Substitutions in a nanobody designed against Corynebacterium glutaredoxin

The target is glutaredoxin from Corynebacterium: MKTVELMVRATCGSCERVAGQIAPVVKRHDARLVLVDVDGDEDLAAEYGDRVPVVVIDGDEFACWEVDNDDLEAELSN

The starting nanobody, numbered sequentially rather than by an antibody scheme, is: QLQLVESGGGLVQAGGSLRLSCTASGRIDLVGWFRQGPGKEREFVASIYWSIDYTYYADSVKGRFTISRDNAKNTLYLQMNSLKSEDTAVYYCAKERMYGSPGQINSESGVDVWGKGTRVTVSS

Predicted structure:
């Protein structure tokens, strides 16, 4: 089972939209969706804070700002 | 400080239904229900990412329990159908942290704020 983390922050206007966009794909593939507020961790804020939303799959960055659901579908099918 | 207030607990016969409510005093992102049965550890029941209506369920309640939210009332619900004696527990509303490792999601160790609990007793 893959884990899909979405790095977000409260000031990010598009983060909720991207979360809602990818959620059905993640659910369909029995993957785990986890929303991570980067401002709760100094290292996460430094790495991702200027680039949210960031999709990370099993620890590897997959996409930032926008996500192509067809690409996500293909990745989660592996 | 965020407060979570549960209500709706009570005595119900096996096969019956009950709806729990949890009203939050502030913003919540990941919130849900845990329960502790007699002589058992507290266990996850269901949770929801509030803004996107994305839900999780423990396998033991899947298909019988439904978590939902009313954004206008800042209130979380747990609809419990087809109740069994093993569902007897104190049910706790819980706000989970949105940071940390994925292994903490939907576990007691990932909970930030607990409600005081509401008791559900399922009689045969």
């Amino acid at each position: 089972m893959k884990t899909v983390e979405l790095m977000v922050r409260a000031t990010c206007g598009s983060c909720e939209r991207v979360a809602g966009q990818i959620a059905p794909v993640v659910k369909r593939h029995d993957a785990r969706l986890v929303l991570v507020d980067v401002d709760g961790d100094e290292d996460l804020a430094a790495e991702y804070g200027d680039r949210v939303p960031v999709v990370v799959i099993d620890g590897d960055e997959f996409a930032c700002w926008e996500v192509d659901n067809d690409d996500l579908e293909a990745e989660l099918s592996n | 400080q965020l407060q979570l207030v549960e209500s709706g607990g009570g005595l119900v016969q096996a096969g019956g239904s009950l709806r729990l409510s949890c009203t939050a005093s502030g913003r919540i992102d990941l919130v849900g229900w845990f329960r502790q049965g007699p002589g058992k550890e507290r266990e996850f029941v269901a949770s929801i990412y509030w803004s996107i209506d994305y839900t999780y369920y423990a396998d033991s309640v899947k298909g019988r329990f439904t978590i939902s939210r009313d954004n206008a009332k800042n209130t979380l619900y747990l609809q419990m159908n087809s109740l069994k004696s093993e569902d007897t527990a104190v049910y706790y509303c819980a706000k989970e942290r949105m940071y940390g490792s994925p292994g903490q999601i939907n576990s007691e160790s990932g909970v930030d704020v607990w409600g005081k609990g509401t008791r559900v007793t399922v009689s045969s």

All structures and binding effects described here are computed, and none has been measured.

The first candidate is S51->R + M98->L, and its predicted affinity stays about the same. R51 adds a salt bridge to target E16, while L98 keeps the main-chain hydrogen bond to target D37 but gives up methionine's packing against target L35. A gain and a loss may be cancelling. The starting design remains the reference on which the next candidate is built.

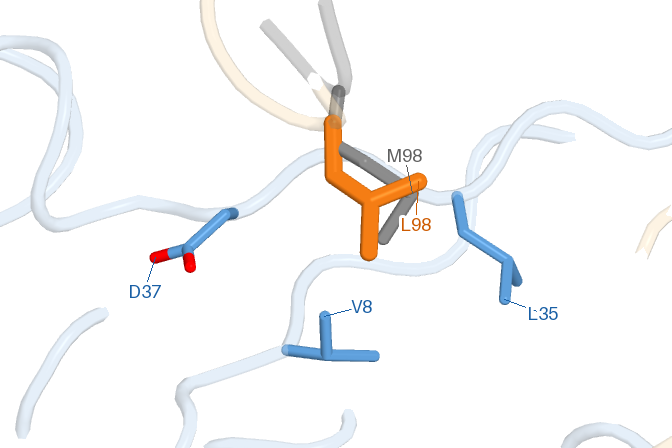
M98->L beside target V8, L35 and D37, with the old side chain in gray, the new one in orange and target residues in blue. Only one of the repeated predictions is pictured each time, with dashes for its possible hydrogen bonds; the text follows the consensus of the predictions, so the two can differ.

The model suggests that P102->A leaves affinity higher than before. The proline rests on target T3 and E5 and hydrogen-bonds through its backbone to target R32, whereas alanine only grazes these residues and V34. Lighter contact does not explain a gain, though removing the ring may let the loop settle more comfortably. This candidate becomes the reference.

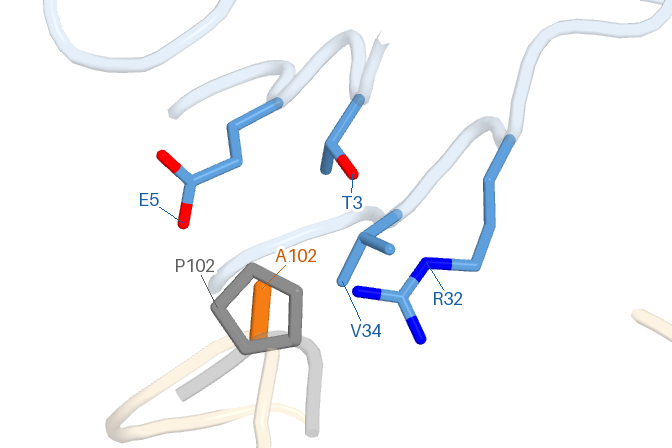
P102->A with target T3, E5, R32 and V34.

With G100->A + G103->S + I105->V + G110->A in place, predicted binding rises. Valine sits against target V34 as isoleucine did, position 100 still only brushes target V36, and positions 103 and 110 make no lasting contact. Binder Y56 loses its hydrogen bond to the backbone of target L33. The contacts offer no clear reason for the gain; replacing glycines might stiffen the loop, but no single substitution can take the credit. All four are carried forward.

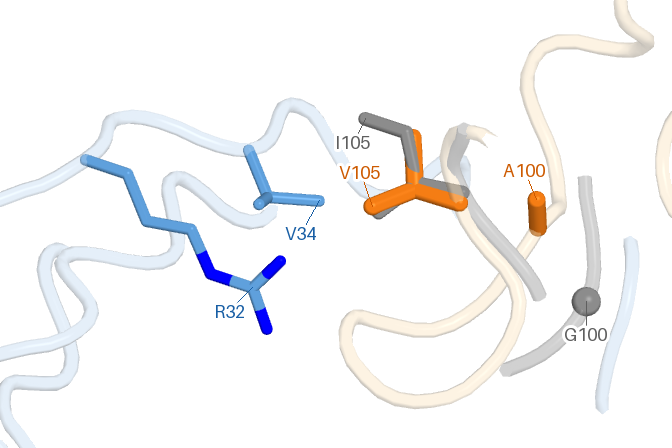
G100->A and I105->V near target R32 and V34, with the old binder laid onto the new pose.

Predicted affinity for I28->L + M98->L + A100->G + A110->G is essentially unchanged, and the reference stays. Position 98 trades packing on target L35 for a main-chain hydrogen bond with target D37, which binder Y99 now also leans on. G100 skims the surface, and positions 28 and 110 have no stable partner. Two glycines return at no net cost, which weakens the stiffening argument for those positions.

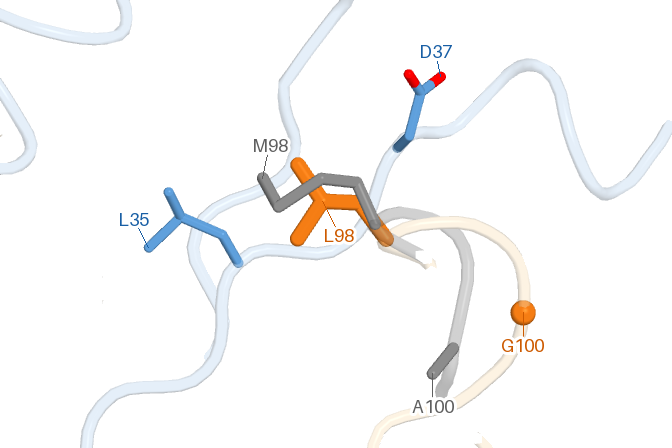
M98->L and A100->G with target L35 and D37.

In the model, Y54->D + Y56->I leaves affinity far lower. Binder Y54 lies across target A23, K27 and L33 and hydrogen-bonds to the L33 backbone, while aspartate reaches only A23. I56 loses the tyrosine's packing on target R32 and just brushes L33. Removing both rings, and putting a charge on a largely nonpolar patch, probably accounts for the drop.

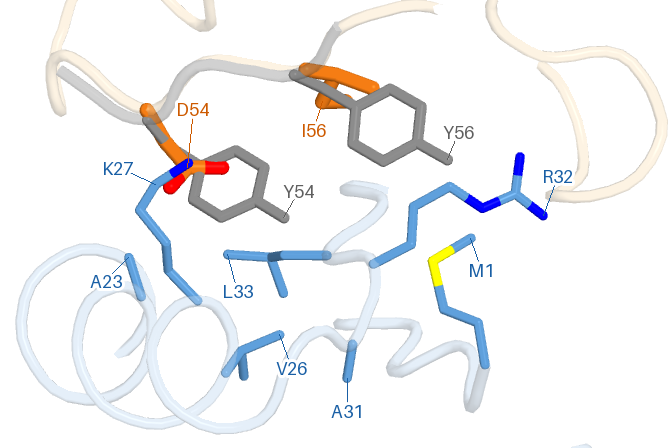
Y54->D and Y56->I with target residues including A23, K27, R32 and L33.

With Y49->L + S51->N + M98->F + V105->Q, computed binding falls sharply. L49 still touches target L35 but loses the tyrosine's hydrogen bond to that backbone and its packing on target V34. N51, F98 and Q105 keep their predecessors' partners, and binder Y56 shifts from target R32 to L33. The loss at 49 is the obvious suspect, although a polar glutamine against target V34 may also cost something.

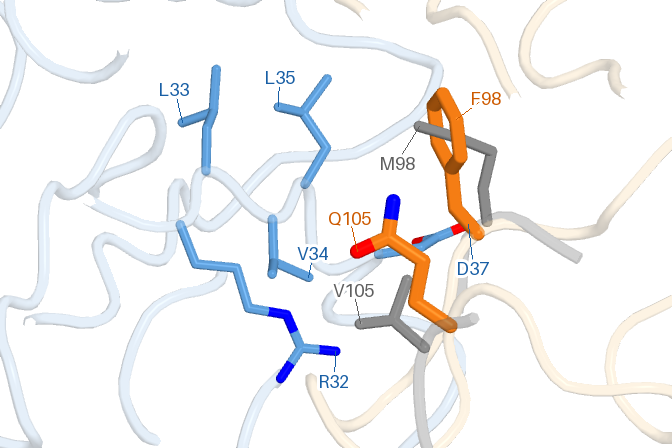
M98->F and V105->Q along target R32 to L35 and D37.

Predicted affinity for the Y54->M + Y99->D variant goes down. Methionine covers target A23, K27 and L33 as tyrosine did, but lacks the hydrogen bond to the L33 backbone. Binder Y56 picks up such a bond, while binder T55 loses one to target K27. D99 moves from a glancing contact with target D37 to packing on G40. Nonpolar bulk alone may be insufficient at 54, though this pair does not isolate it.

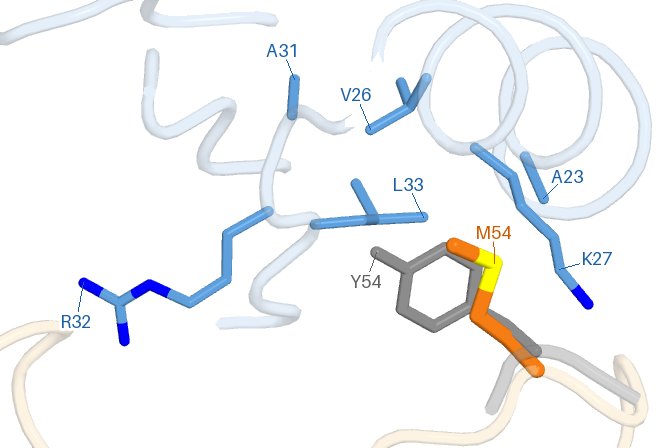
Y54->M among target A23, V26, K27, A31, R32 and L33.

The model puts affinity for Y99->D + N106->D above that of the reference. N106 has no persistent partner, but D106 forms a salt bridge with target R32. D99 again settles on target G40, and binder A102 loses its packing on target V34. The new charge pair is the most plausible source of the gain, although D99 may contribute. Both substitutions enter the reference.

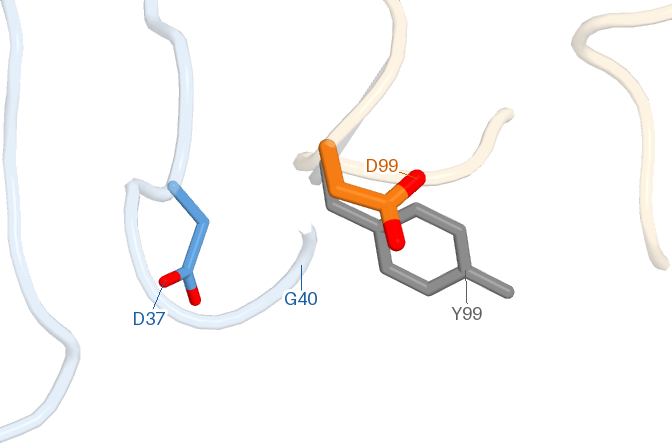
Y99->D beside target D37 and G40.

With S47->T + Y49->F + S51->T + A100->L in place, predicted binding drops steeply. The model cannot place this candidate reliably, so only the old contacts can guide us. Phenylalanine lacks the hydroxyl that Y49 offers to the backbone of target L35, and threonine adds a methyl where S51 hydrogen-bonds to target E16. Either could matter, as could added bulk at 47 and 100, which previously only skimmed the target.

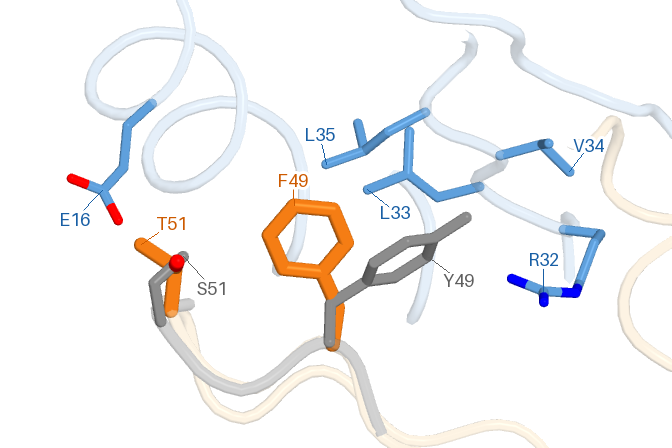
Y49->F and S51->T laid onto the earlier pose, with target E16 and R32 to L35.

Expected affinity for Y49->M + S51->K + Y54->R + Y56->F goes far down, and no dependable binding geometry emerges. In the reference, Y49 and Y54 hydrogen-bond to the target backbone, S51 engages target E16, and Y56 rests on target M1 and R32. Lysine might in principle pair with E16, but arginine at 54 would bring a positive charge near target K27, and too much of the interface probably goes at once.

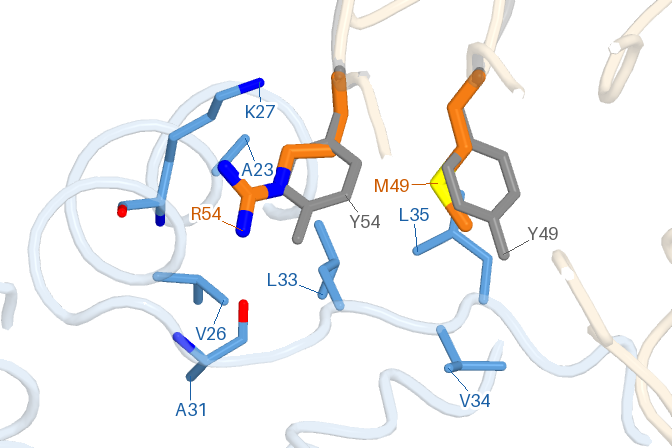
Y54->R and Y49->M laid onto the earlier pose, with target residues including A23, K27 and L33 to L35.

The model suggests that S51->I + I52->L leaves affinity much lower, with the binder's placement uncertain. Isoleucine cannot reproduce serine's hydrogen bond to target E16. Leucine changes the branching where I52 fits against target A19 and G20, a shallow stretch of helix where shape may matter. The two effects cannot be separated here.

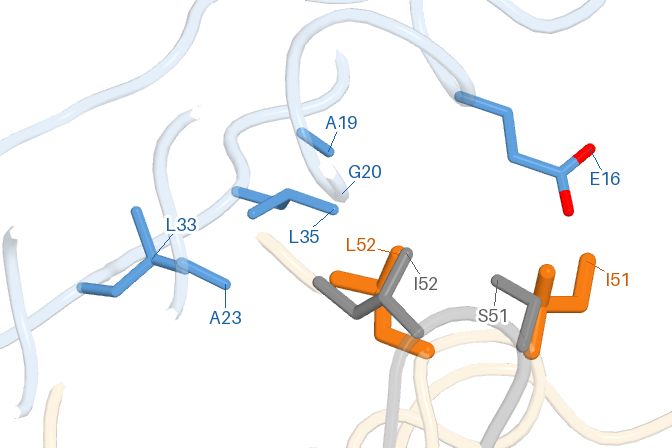
I52->L and S51->I with target E16, A19, G20, A23, L33 and L35.

With V105->L alone, modelled binding falls a long way. Both side chains pack against target V34, so the contacts do not account for the drop. Isoleucine and valine both serve here in earlier references, which hints that the site prefers a side chain branched at the beta carbon.

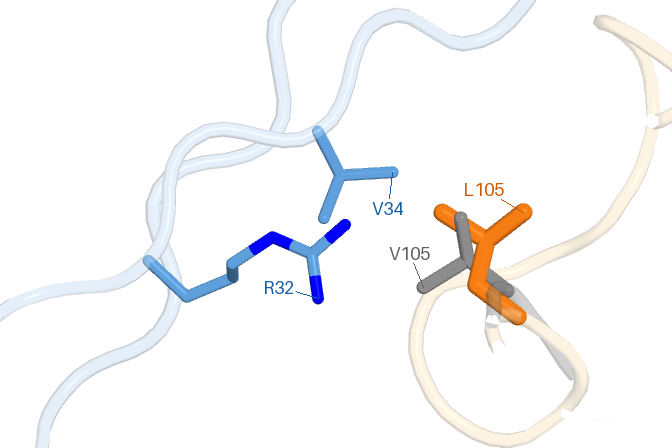
V105->L next to target R32 and V34.

Predicted affinity for Y54->G + M98->W + D99->Y + A102->H goes down sharply, and the model finds no convincing complex. Glycine removes the entire side chain that spans target A23, K27 and L33. Tryptophan and histidine add bulk where M98 meets target L35 and A102 meets target E5, and the aspartate on target G40 is gone. A cavity combined with crowding is a reasonable guess.

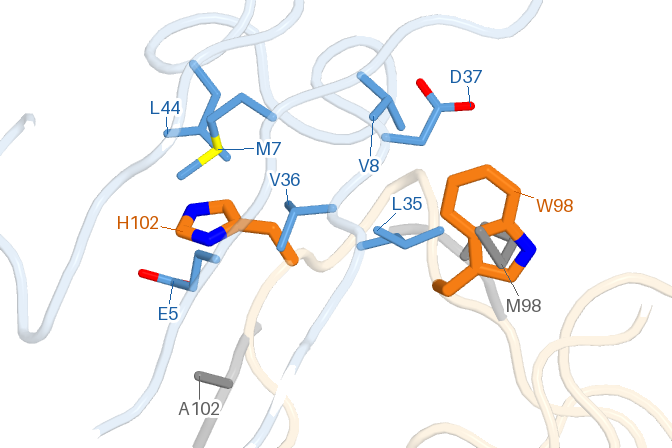
M98->W and A102->H laid onto the earlier pose, with target residues including E5, L35 and D37.

By the model's estimate, Y49->R + Y54->F leaves affinity far below the reference, without a trustworthy pose. F54 keeps the ring but has no hydroxyl for the backbone of target A31 and L33. Arginine puts a flexible, charged chain where Y49 covers target V34 and L35. Because both change together, the value of the hydroxyl alone remains open.

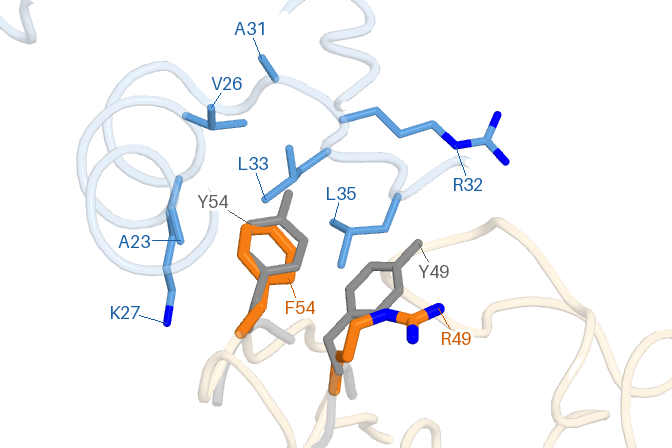
Y54->F and Y49->R with target residues including K27, A31, L33 and L35.

With M98->L + S101->P + V105->L + E108->P in place, predicted binding falls heavily. L98 keeps the main-chain bond to target D37 but loses target L35, and L105 still meets target V34. Positions 101 and 108 have no regular contact before or after, though prolines could distort the loop. V105->L gives a large drop by itself and may be enough to explain this one.

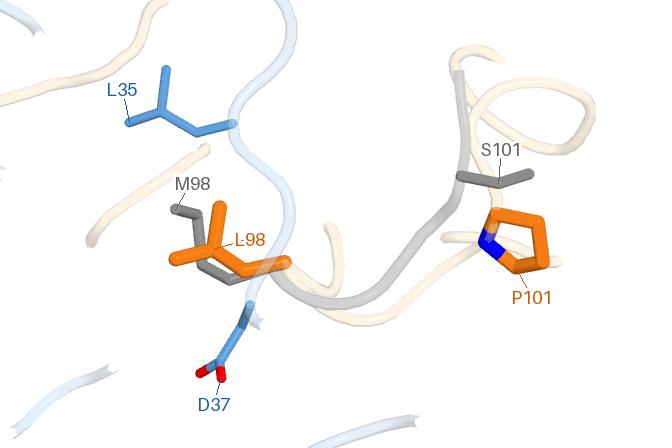
M98->L and S101->P near target L35 and D37.

Computed affinity for Y49->K + Y54->V goes far down, and the binder has no well-defined placement. Lysine is a poor match for the nonpolar side chains of target V34 and L35, and valine is short and has no hydroxyl for the backbone of target A31 and L33. Losing both tyrosines is the likely cause.

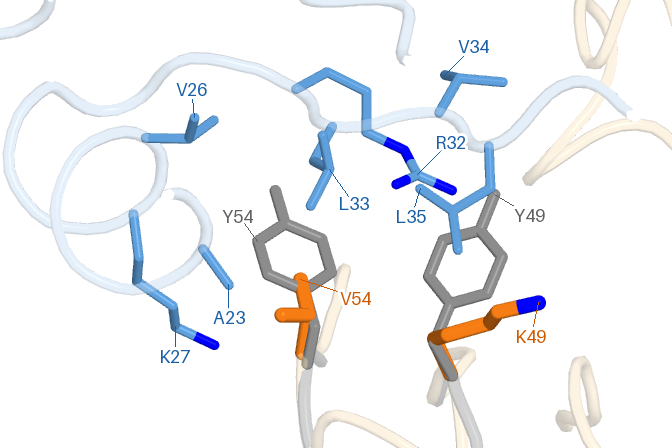
Y54->V and Y49->K laid onto the earlier pose, with target residues including A23, K27 and L33 to L35.

The model suggests that Y54->I leaves affinity much lower than before, again with no reliable pose. This substitution isolates position 54. Isoleucine is hydrophobic, but presumably cannot replace a flat ring that covers target A23, K27 and L33 while delivering a hydroxyl to the backbone of A31 and L33.

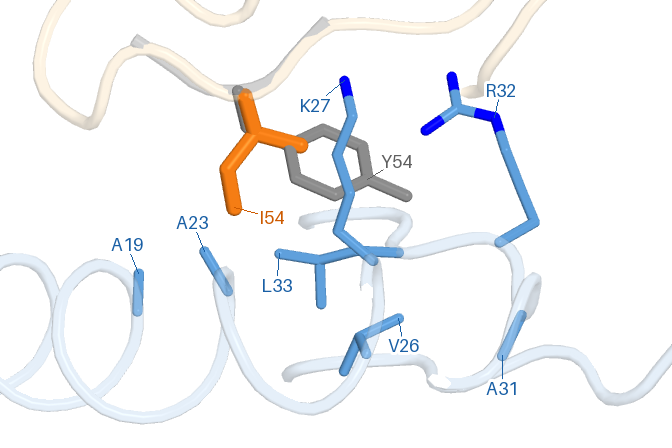
Y54->I laid onto the earlier pose, with target residues including A23, K27, A31 and L33.

The best design overall is the reference established by Y99->D + N106->D, and its predicted binding is far better than that of the start. It carries Y99->D + G100->A + P102->A + G103->S + I105->V + N106->D + G110->A, and its interface is modelled with confidence.

Its sequence is: QLQLVESGGGLVQAGGSLRLSCTASGRIDLVGWFRQGPGKEREFVASIYWSIDYTYYADSVKGRFTISRDNAKNTLYLQMNSLKSEDTAVYYCAKERMDASASQVDSESAVDVWGKGTRVTVSS

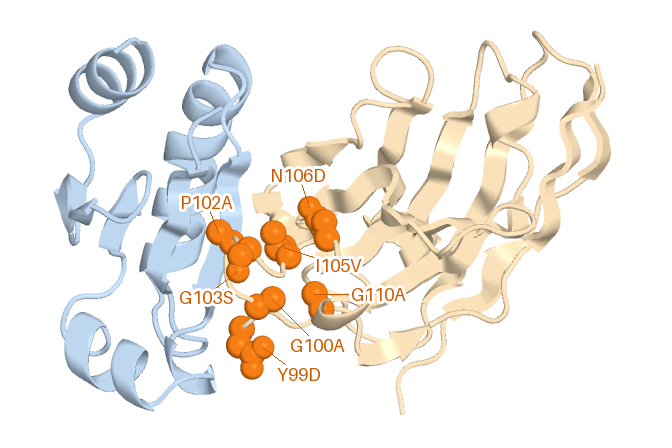
The whole final complex, with the target in pale blue, the binder in pale orange and the side chains that differ from the start as orange spheres.

The predictions favor a binder that holds the target strand around L33 to L35 with tyrosines at 49 and 54, each combining ring packing with hydrogen bonding to the target backbone. Along the neighboring target helix, the favored arrangement has a polar partner for E16 at binder position 51, binder I52 against A19 and G20, and binder T55 bonded to K27. Binder Y56 adds packing on target M1 and R32.

All the retained substitutions lie in the binder's long loop. There the predictions favor alanine over proline at 102, valine over leucine at 105 against target V34, and aspartates at 99 and 106, the latter paired with target R32. Position 98 bonds to target D37 through its main chain and appears to accept methionine or leucine. The predictions argue against replacing Y54 or placing leucine at 105 and, on the less direct evidence of combined substitutions, against replacing Y49 or disturbing S51 and I52 together.